# Exploring a minibinder for a beta-flower protein

The target was a 5-fold beta-flower protein from Fulvivirga.

Target sequence: MIEVKNNSGQVLFKIENNTLTNNQGQELLFLDDGTVKNAGGRTLLTINGKDAISIMDDKPIISCVDGNIINLSGQVIGKVEGATTQEEMTFGAGGYILLA

Starting binder: QKEKVEKLLRKLLDALEKVIQEASSSDDEDTQEVDLKTFKKLVKEVRDIAPDDKKVKEIITSYIILFFRFLFRV

In silico complex, binder last:
């Protein structure tokens, strides 16, 4: 069970089976072979290591380093806990910046 | 050069406002693809002119996130 938390420790999203859900159980984002897709199947982000890359300009919009969700200004804005791979961590960070 | 960047950022904001307005009334996939292509073109133009401007980079990133939220209903 992977949890995406804000800096107050509130769980905002959960990730299971490459699917990110909110606290209402809605499936919002899907991890598919290094891409982040919405429920309609549209690719929004690609994952390149620690960075989630926007399809709009192929530039990073958010990063995850050791579970810390880091914005472009270098601020830690949340945390991904329980992930076993970098891809899962970066997916969680991508979900945070898109949905929170 | 600054005038050109400001003009492009205004066009980008106008494109975003159109998407926000349409989010309440339209799910047409063809309209979404036109809006996506228009937005991507403008983002590329701004980045090409002001590649190292930190304030411009932050503005673009903010507009991209809003675009995703309203057009793709994330």
């Amino acid at each position: 069970m992977i949890e995406v938390k804000n800096n107050s420790g509130q769980v905002l999203f959960k990730i299971e089976n490459n699917t990110l859900t909110n606290n209402q159980g809605q499936e919002l984002l899907f991890l598919d072979d290094g891409t982040v897709k919405n429920a309609g199947g549209r690719t929004l982000l690609t994952i390149n290591g620690k960075d989630a890359i926007s399809i709009m300009d192929d530039k990073p919009i958010i990063s995850c380093v050791d579970g810390n969700i880091i914005n472009l200004s270098g601020q830690v804005i949340g945390k991904v806990e329980g992930a076993t791979t970098q891809e899962e961590m970066t997916f969680g960070a991508g979900g945070y910046i898109l949905l929170a | 050069q600054k005038e050109k960047v400001e003009k492009l950022l205004r066009k980008l904001l106008d494109a975003l406002e159109k998407v926000i307005q349409e989010a309440s009334s339209s799910d047409d996939e063809d309209t979404q693809e036109v809006d996506l292509k228009t937005f991507k073109k403008l983002v590329k133009e701004v980045r090409d002119i002001a590649p190292d401007d930190k304030k411009v980079k932050e503005i673009i990133t903010s507009y991209i996130i809003l675009f995703f939220r309203f057009l793709f209903r994330v």

Every structure and binding effect described here was computed, and none was measured.

## K4E, V43A and D48R

Of these three binder residues, only Val43, in helix 2, touched the target, at Asp57. Predicted affinity decreased. Ala43 hardly reached Asp57, and the binder's Glu33 lost its salt bridge to target Arg42. Either loss may have mattered.

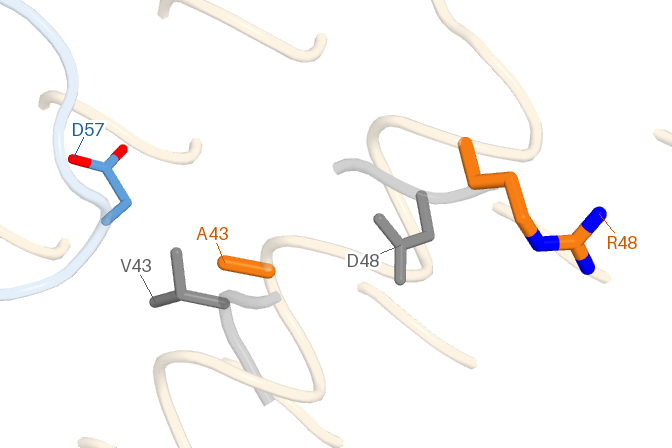
V43A and D48R near target Asp57, with old side chains gray, new ones orange and target residues blue. These views use one predicted model apiece and draw its polar contacts as dashes; only those that persist from model to model count as bonds in the text.

## L36N, K40H, I64R and F68Y

All four original residues touched target Met56, and Phe68, in helix 3, also met the target's Leu44, Ile55 and Leu98. Computed binding went down sharply, with no reliable placement for the binder. Surrounding a greasy methionine with more polar groups was probably costly.

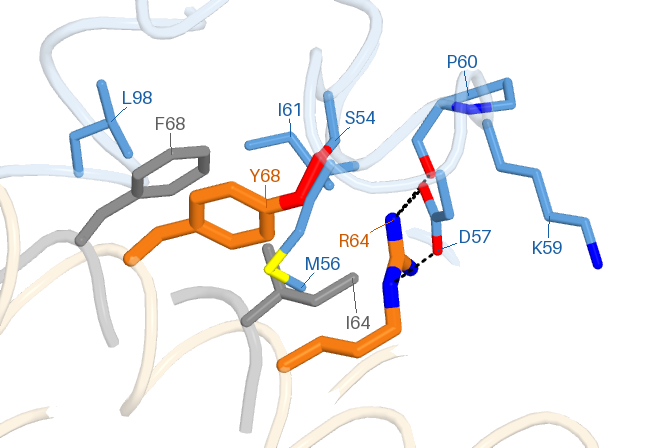
F68Y and I64R around target Met56, Asp57 and Leu98.

## E33D, K40A and F68R

These substitutions replaced the binder's salt bridge partner for Arg42 and two of its contacts with Met56. The candidate was predicted to bind far worse and could not be positioned with confidence. A charged Arg68 among nonpolar target residues was a plausible culprit.

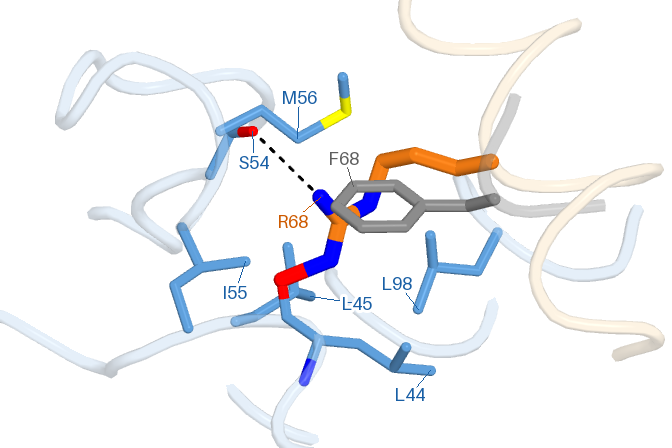
F68R beside target Leu44, Met56 and Leu98.

## R47Y, R69I and F72I

The binder's Arg47 paired with target Asp57, Arg69 hydrogen-bonded to the backbone of target Ile97 and Leu98, and Phe72 lay against target Arg42 and Leu44. This candidate scored below the incumbent. Ile72 reached a cluster of target leucines, but Tyr47 offered Asp57 only a hydrogen bond and Ile69 lost the backbone bonds. Those polar losses may have outweighed the new packing.

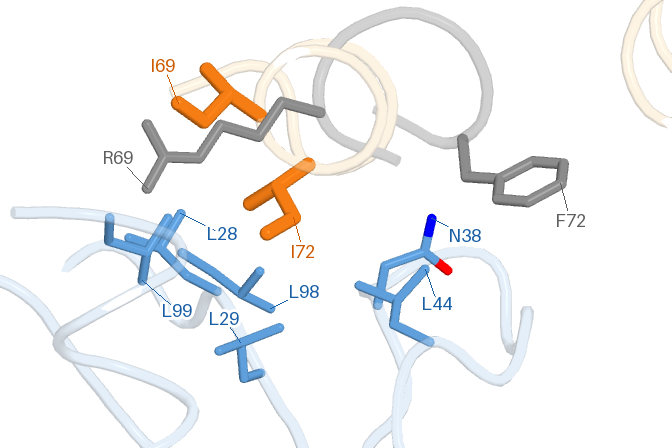
F72I and R69I near target Leu44, Leu98 and Leu99, with the old binder laid onto the new pose.

## V43A, I64V and F72Y

On the target, Val43 touched Asp57, Ile64 touched Met56, and Phe72 made a backbone hydrogen bond to Asn38. The result was expected to be a weaker binder. Val64 kept its contact, but Ala43 only grazed Asp57, Tyr72 lacked the Asn38 bond, and Glu33 lost its salt bridge. New backbone bonds elsewhere apparently did not compensate.

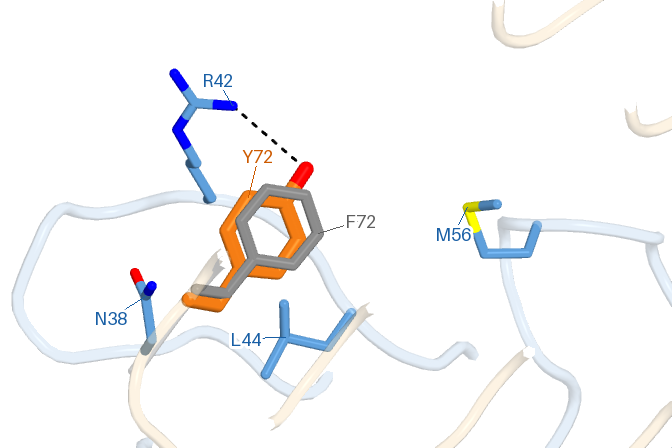
F72Y near target Asn38, Arg42 and Leu44.

## L36M, K40L, R47K and R69K

The binder's Leu36 and Lys40 flanked target Met56, while its two arginines held target Asp57 and the backbone at Ile97 and Leu98. Predicted affinity decreased steeply, and no dependable complex emerged. Lysine keeps arginine's charge but offers fewer hydrogen bonds, which may have contributed.

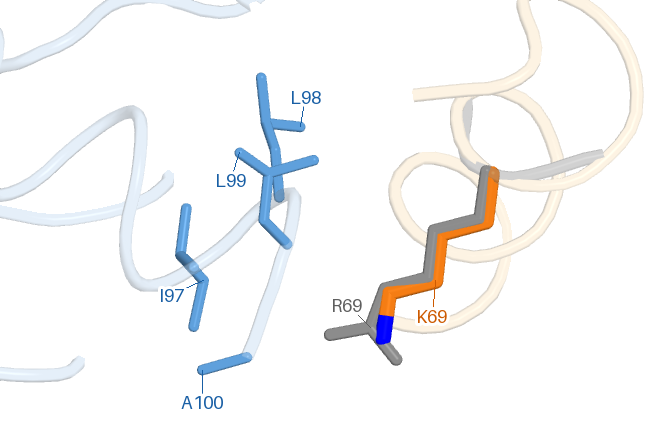
R69K beside target Ile97, Leu98, Leu99 and Ala100.

## E33I, R47M, F67W and F68Y

Glu33 and Arg47 supplied the binder's salt bridges, and both phenylalanines touched target Met56. Computed binding went down. Trp67 kept that contact, and Tyr68 added hydrogen bonds to target Leu44, Ser54 and Ile55, so tyrosine could fit here. The likelier cost was losing both salt bridges, as Ile33 and Met47 found no lasting partners.

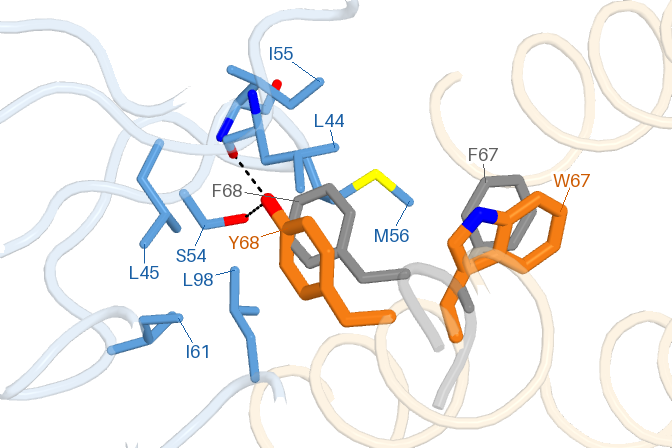
F68Y and F67W near target Leu44, Ser54, Ile55 and Met56.

## T61V, I65V, R69I and F72D

Along helix 3, Thr61 touched the target's Ile61 and Leu72, Ile65 its Ile97, Arg69 its Leu98, and Phe72 its Arg42 and Leu44. The candidate was predicted to bind worse. The binder shifted, and although both valines found nonpolar partners, Ile69 disengaged and Asp72 scarcely touched the target. A carboxylate probably suited the surface around Leu44 poorly.

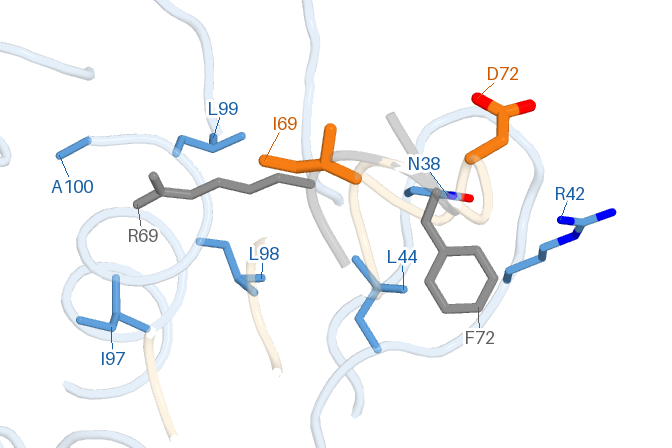
F72D and R69I near target Arg42, Leu44 and Leu98.

## Q32L, K40R, F68L and F72V

The binder's Gln32 had no regular partner, Lys40 touched target Met56, and both phenylalanines rested on target Leu44. Predicted affinity increased greatly, and this candidate became the incumbent, carrying all four substitutions forward.

Leu68 sat against the target's Leu44, Met56 and Leu98, while Val72 reached its Leu29, Leu44, Leu98 and Leu99. Arg40 bonded to the backbone of target Ile55, and Leu32 brushed Arg42. The binder's unchanged Leu71 gained a backbone bond to target Asn38. Smaller aliphatic side chains may have let helix 3 settle better, though no single substitution could be credited.

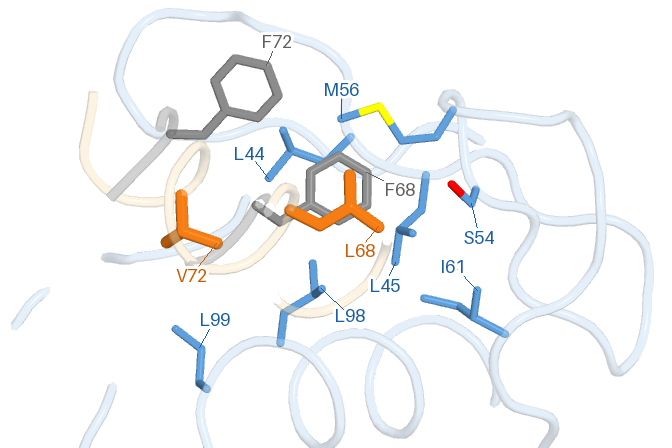
F68L and F72V among target Leu44, Met56, Leu98 and Leu99.

## E33D, I65T, R69K and V72L

Glu33 paired with target Arg42, Ile65 and Arg69 engaged target Ile97, and Val72 sat among the target's leucines. This candidate scored far below the new incumbent. Asp33 and Leu72 preserved their contacts, but Thr65 almost lost Ile97 and Lys69 no longer bonded to its backbone. A loosened hold on Ile97 seemed the best explanation.

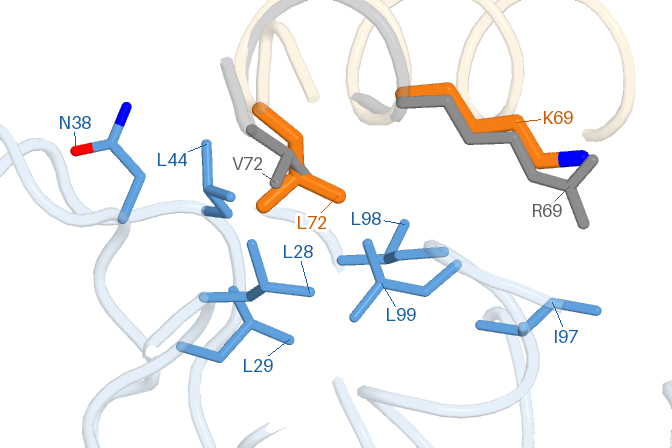
V72L and R69K near target Leu44, Ile97 and Leu98.

## L36I, R40F, T61M and V74S

On the target side, Leu36 and Arg40 covered Met56, Arg40 also bonded to Ile55, Thr61 touched Leu72, and the backbone of Val74 bonded to Asn38. A much weaker binder was expected from this set. Met61 added contact with target Ile61, but Ile36 left Met56, and both hydrogen bonds vanished, perhaps loosening the interface in several places at once.

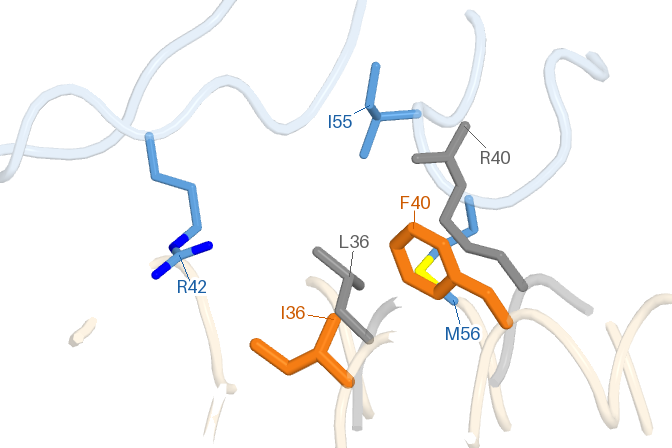
R40F and L36I near target Arg42, Ile55 and Met56.

## E58G, T61S, R69K and L71V

The binder's Glu58 had no partner, while Thr61 touched target Leu72, Arg69 held target Ile97, and Leu71 lay against target Arg42 and Leu44. Computed binding went down. Lys69 managed backbone bonds this time, but Ser61 made only glancing contact, Val71 left Arg42, and Glu33 lost its salt bridge. Glycine may also have destabilized helix 3.

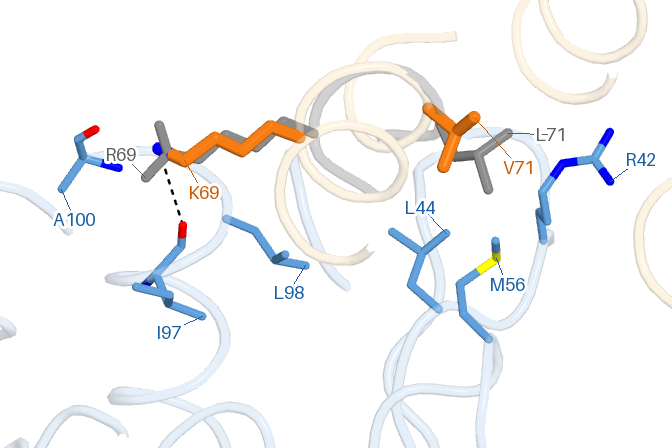
R69K and L71V near target Arg42, Leu44 and Ile97.

## E22V, R47Y and L71V

Glu22, in helix 1, made no lasting contact, Arg47 formed the salt bridge with target Asp57, and Leu71 touched target Arg42 and Leu44. Predicted affinity decreased substantially. Val71 kept its contacts, whereas Tyr47 touched only target Lys59 and the binder's Val43 also left Asp57. This again suggested that the acid favored a positive partner.

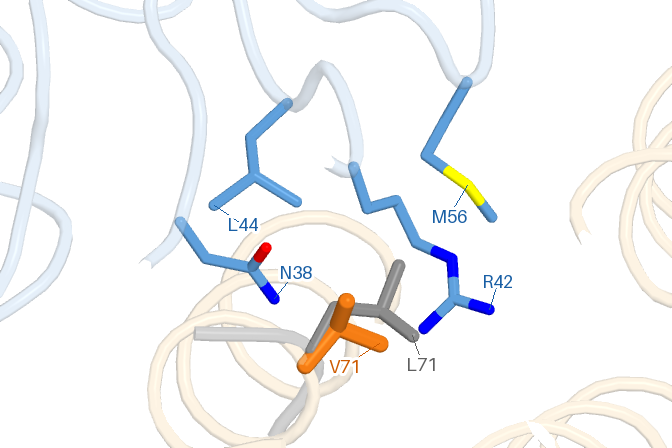
L71V near target Asn38, Arg42 and Leu44.

## L32E, I64Y, R73Q and V74T

Leu32 grazed target Arg42 and Ile64 covered target Met56 and Asp57. In the binder's tail, Arg73 brushed two target leucines and Val74 bonded to target Asn38. The candidate was predicted to bind much worse. Tyr64 gained a hydrogen bond to Asp57, but Glu32 merely took over Glu33's salt bridge, Arg40 left Met56, and the tail lost its bond. The new polar contacts seemed a poor trade.

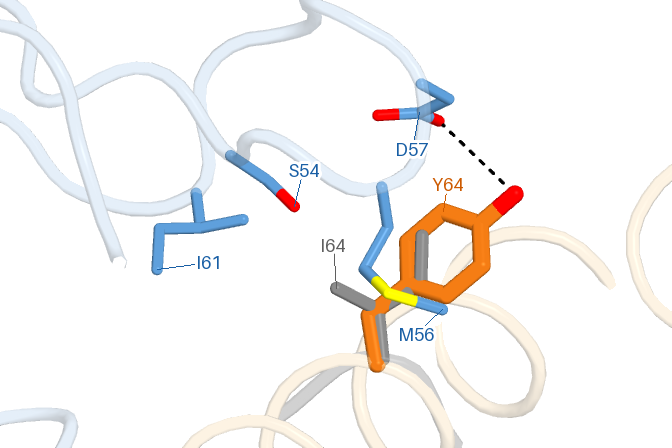
I64Y near target Met56 and Asp57.

## T61S, F67V and V74Q

The binder's Thr61, Phe67 and Val74 contacted the target's Leu72, Met56 and Asn38, respectively. Computed binding went up, and all three substitutions entered the incumbent. Val67 still touched Met56, so a ring was unnecessary there, while Ser61 and Gln74 made only faint contact. The contacts did not explain the gain.

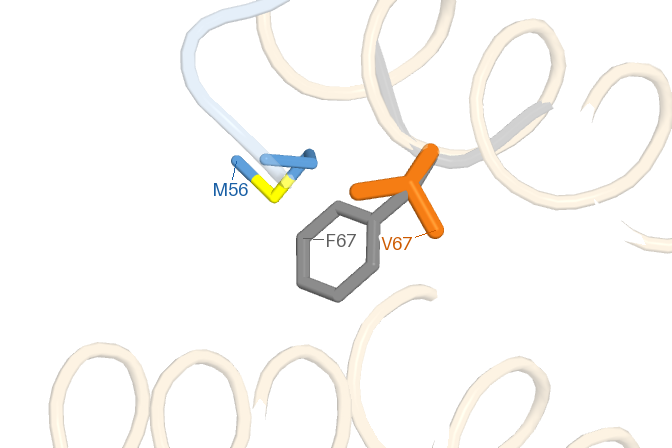
F67V beside target Met56.

## L13K, E29K, T31K and F70A

None of these binder residues, spread over all three helices, touched the target consistently. The candidate scored above the incumbent and replaced it. The new residues stayed off the target too, but Arg73 gained a hydrogen bond to target Gln26, while Val72 left target Leu29 and Leu44. Any benefit was presumably indirect, perhaps through added positive charge facing an acidic target.

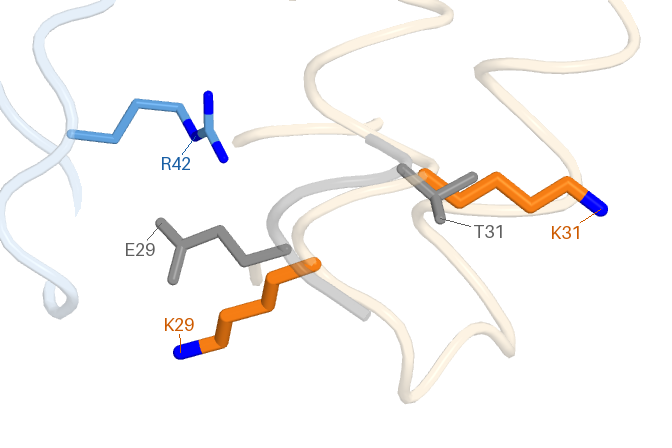
E29K and T31K, shown with target Arg42.

## K55V, V56A and L71V

The binder's Lys55 and Val56 lacked target partners, while Leu71 touched target Asn38, Arg42 and Leu44. Predicted affinity was essentially unchanged, and the incumbent stayed. Val71 gave up Leu44 but neighboring Val72 picked it up, possibly offsetting the loss. Valine at 71 was therefore unlikely to explain the earlier declines by itself.

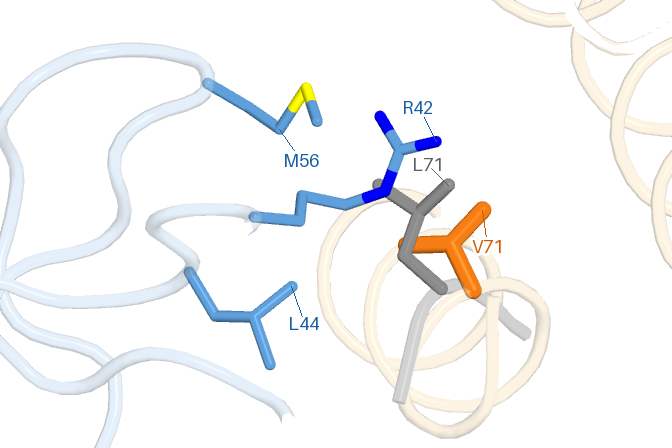
L71V near target Arg42, Leu44 and Met56.

## I60Y, L68Y, R69S and V72H

Ile60 skimmed target Asp57, while Leu68, Arg69 and Val72 all converged on target Leu98. Computed binding went down heavily, leaving no trustworthy pose. Larger polar rings may have disrupted the nonpolar fit, and serine was probably too short to replace Arg69's backbone bond.

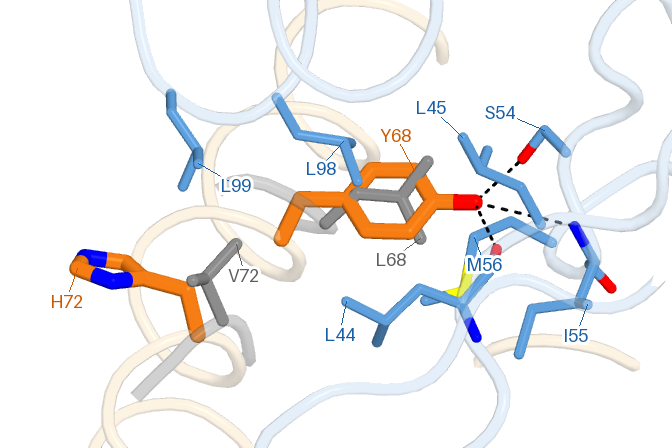
L68Y and V72H near target Leu44, Met56, Leu98 and Leu99.

## E33W, R40V, I64L and I65L

Glu33 paired with target Arg42, Arg40 and Ile64 touched target Met56, and Ile65 touched target Ile97. This candidate was expected to be a weaker binder. Both leucines kept their contacts, but Trp33 lay against Arg42 without a salt bridge, Val40 hardly reached Met56, and Arg73 lost its bond to target Gln26. Those losses were the likely cause.

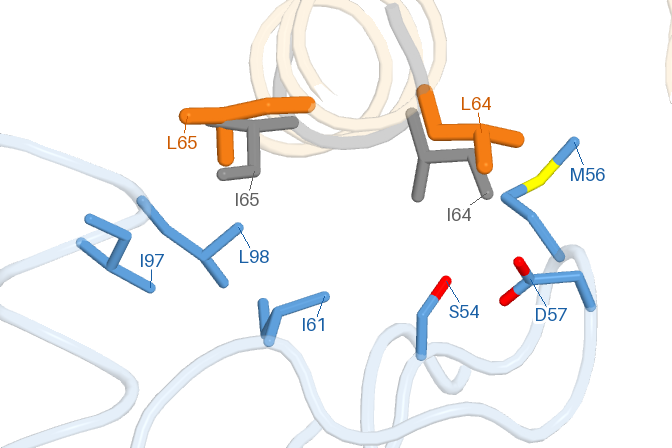
I64L and I65L near target Met56, Asp57 and Ile97.

## What the target wants from a binder

The best design was the incumbent that acquired L13K, E29K, T31K and F70A. It was predicted to bind far better than the start, with a confidently modelled interface.

Final binder: QKEKVEKLLRKLKDALEKVIQEASSSDDKDKLEVDLKTFRKLVKEVRDIAPDDKKVKEIISSYIILVLRALVRQ

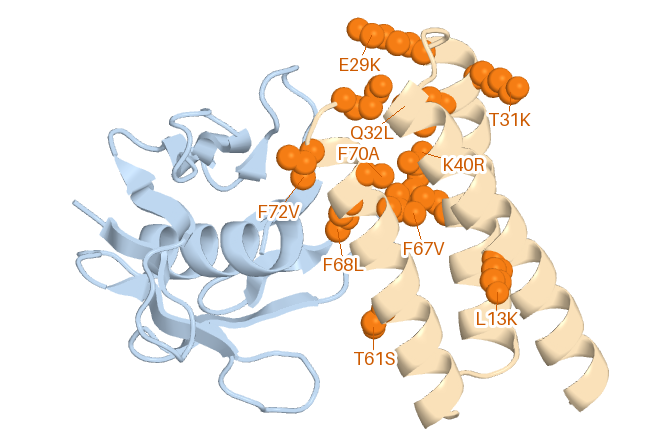
The final complex, with the target pale blue, the binder pale orange and side chains that differ from the start as orange spheres.

The predictions favored a nonpolar center. Target Met56 was enclosed by the binder's Leu36, Phe39, Arg40, Ile64, Val67 and Leu68. The target's Leu44, Ile97, Leu98 and Leu99 were covered by the binder's Ile65, Leu68, Leu71 and Val72. Modest aliphatic side chains appeared to suit positions 67, 68 and 72, with a long side chain at 40.

Around that center, the predictions favored an acid at binder position 33 for target Arg42, arginine at 47 for target Asp57, and arginine at 69 for the backbone of target Ile97. Backbone bonds from binder positions 71 and 72 to target Asn38, and a bond from Arg73 to target Gln26, completed the interface.

They argued against charged or polar side chains at 68 and 72, against replacing Arg47 or Arg69, and against trading a salt bridge for extra bulk. Because substitutions always came in groups, these preferences remained inferences.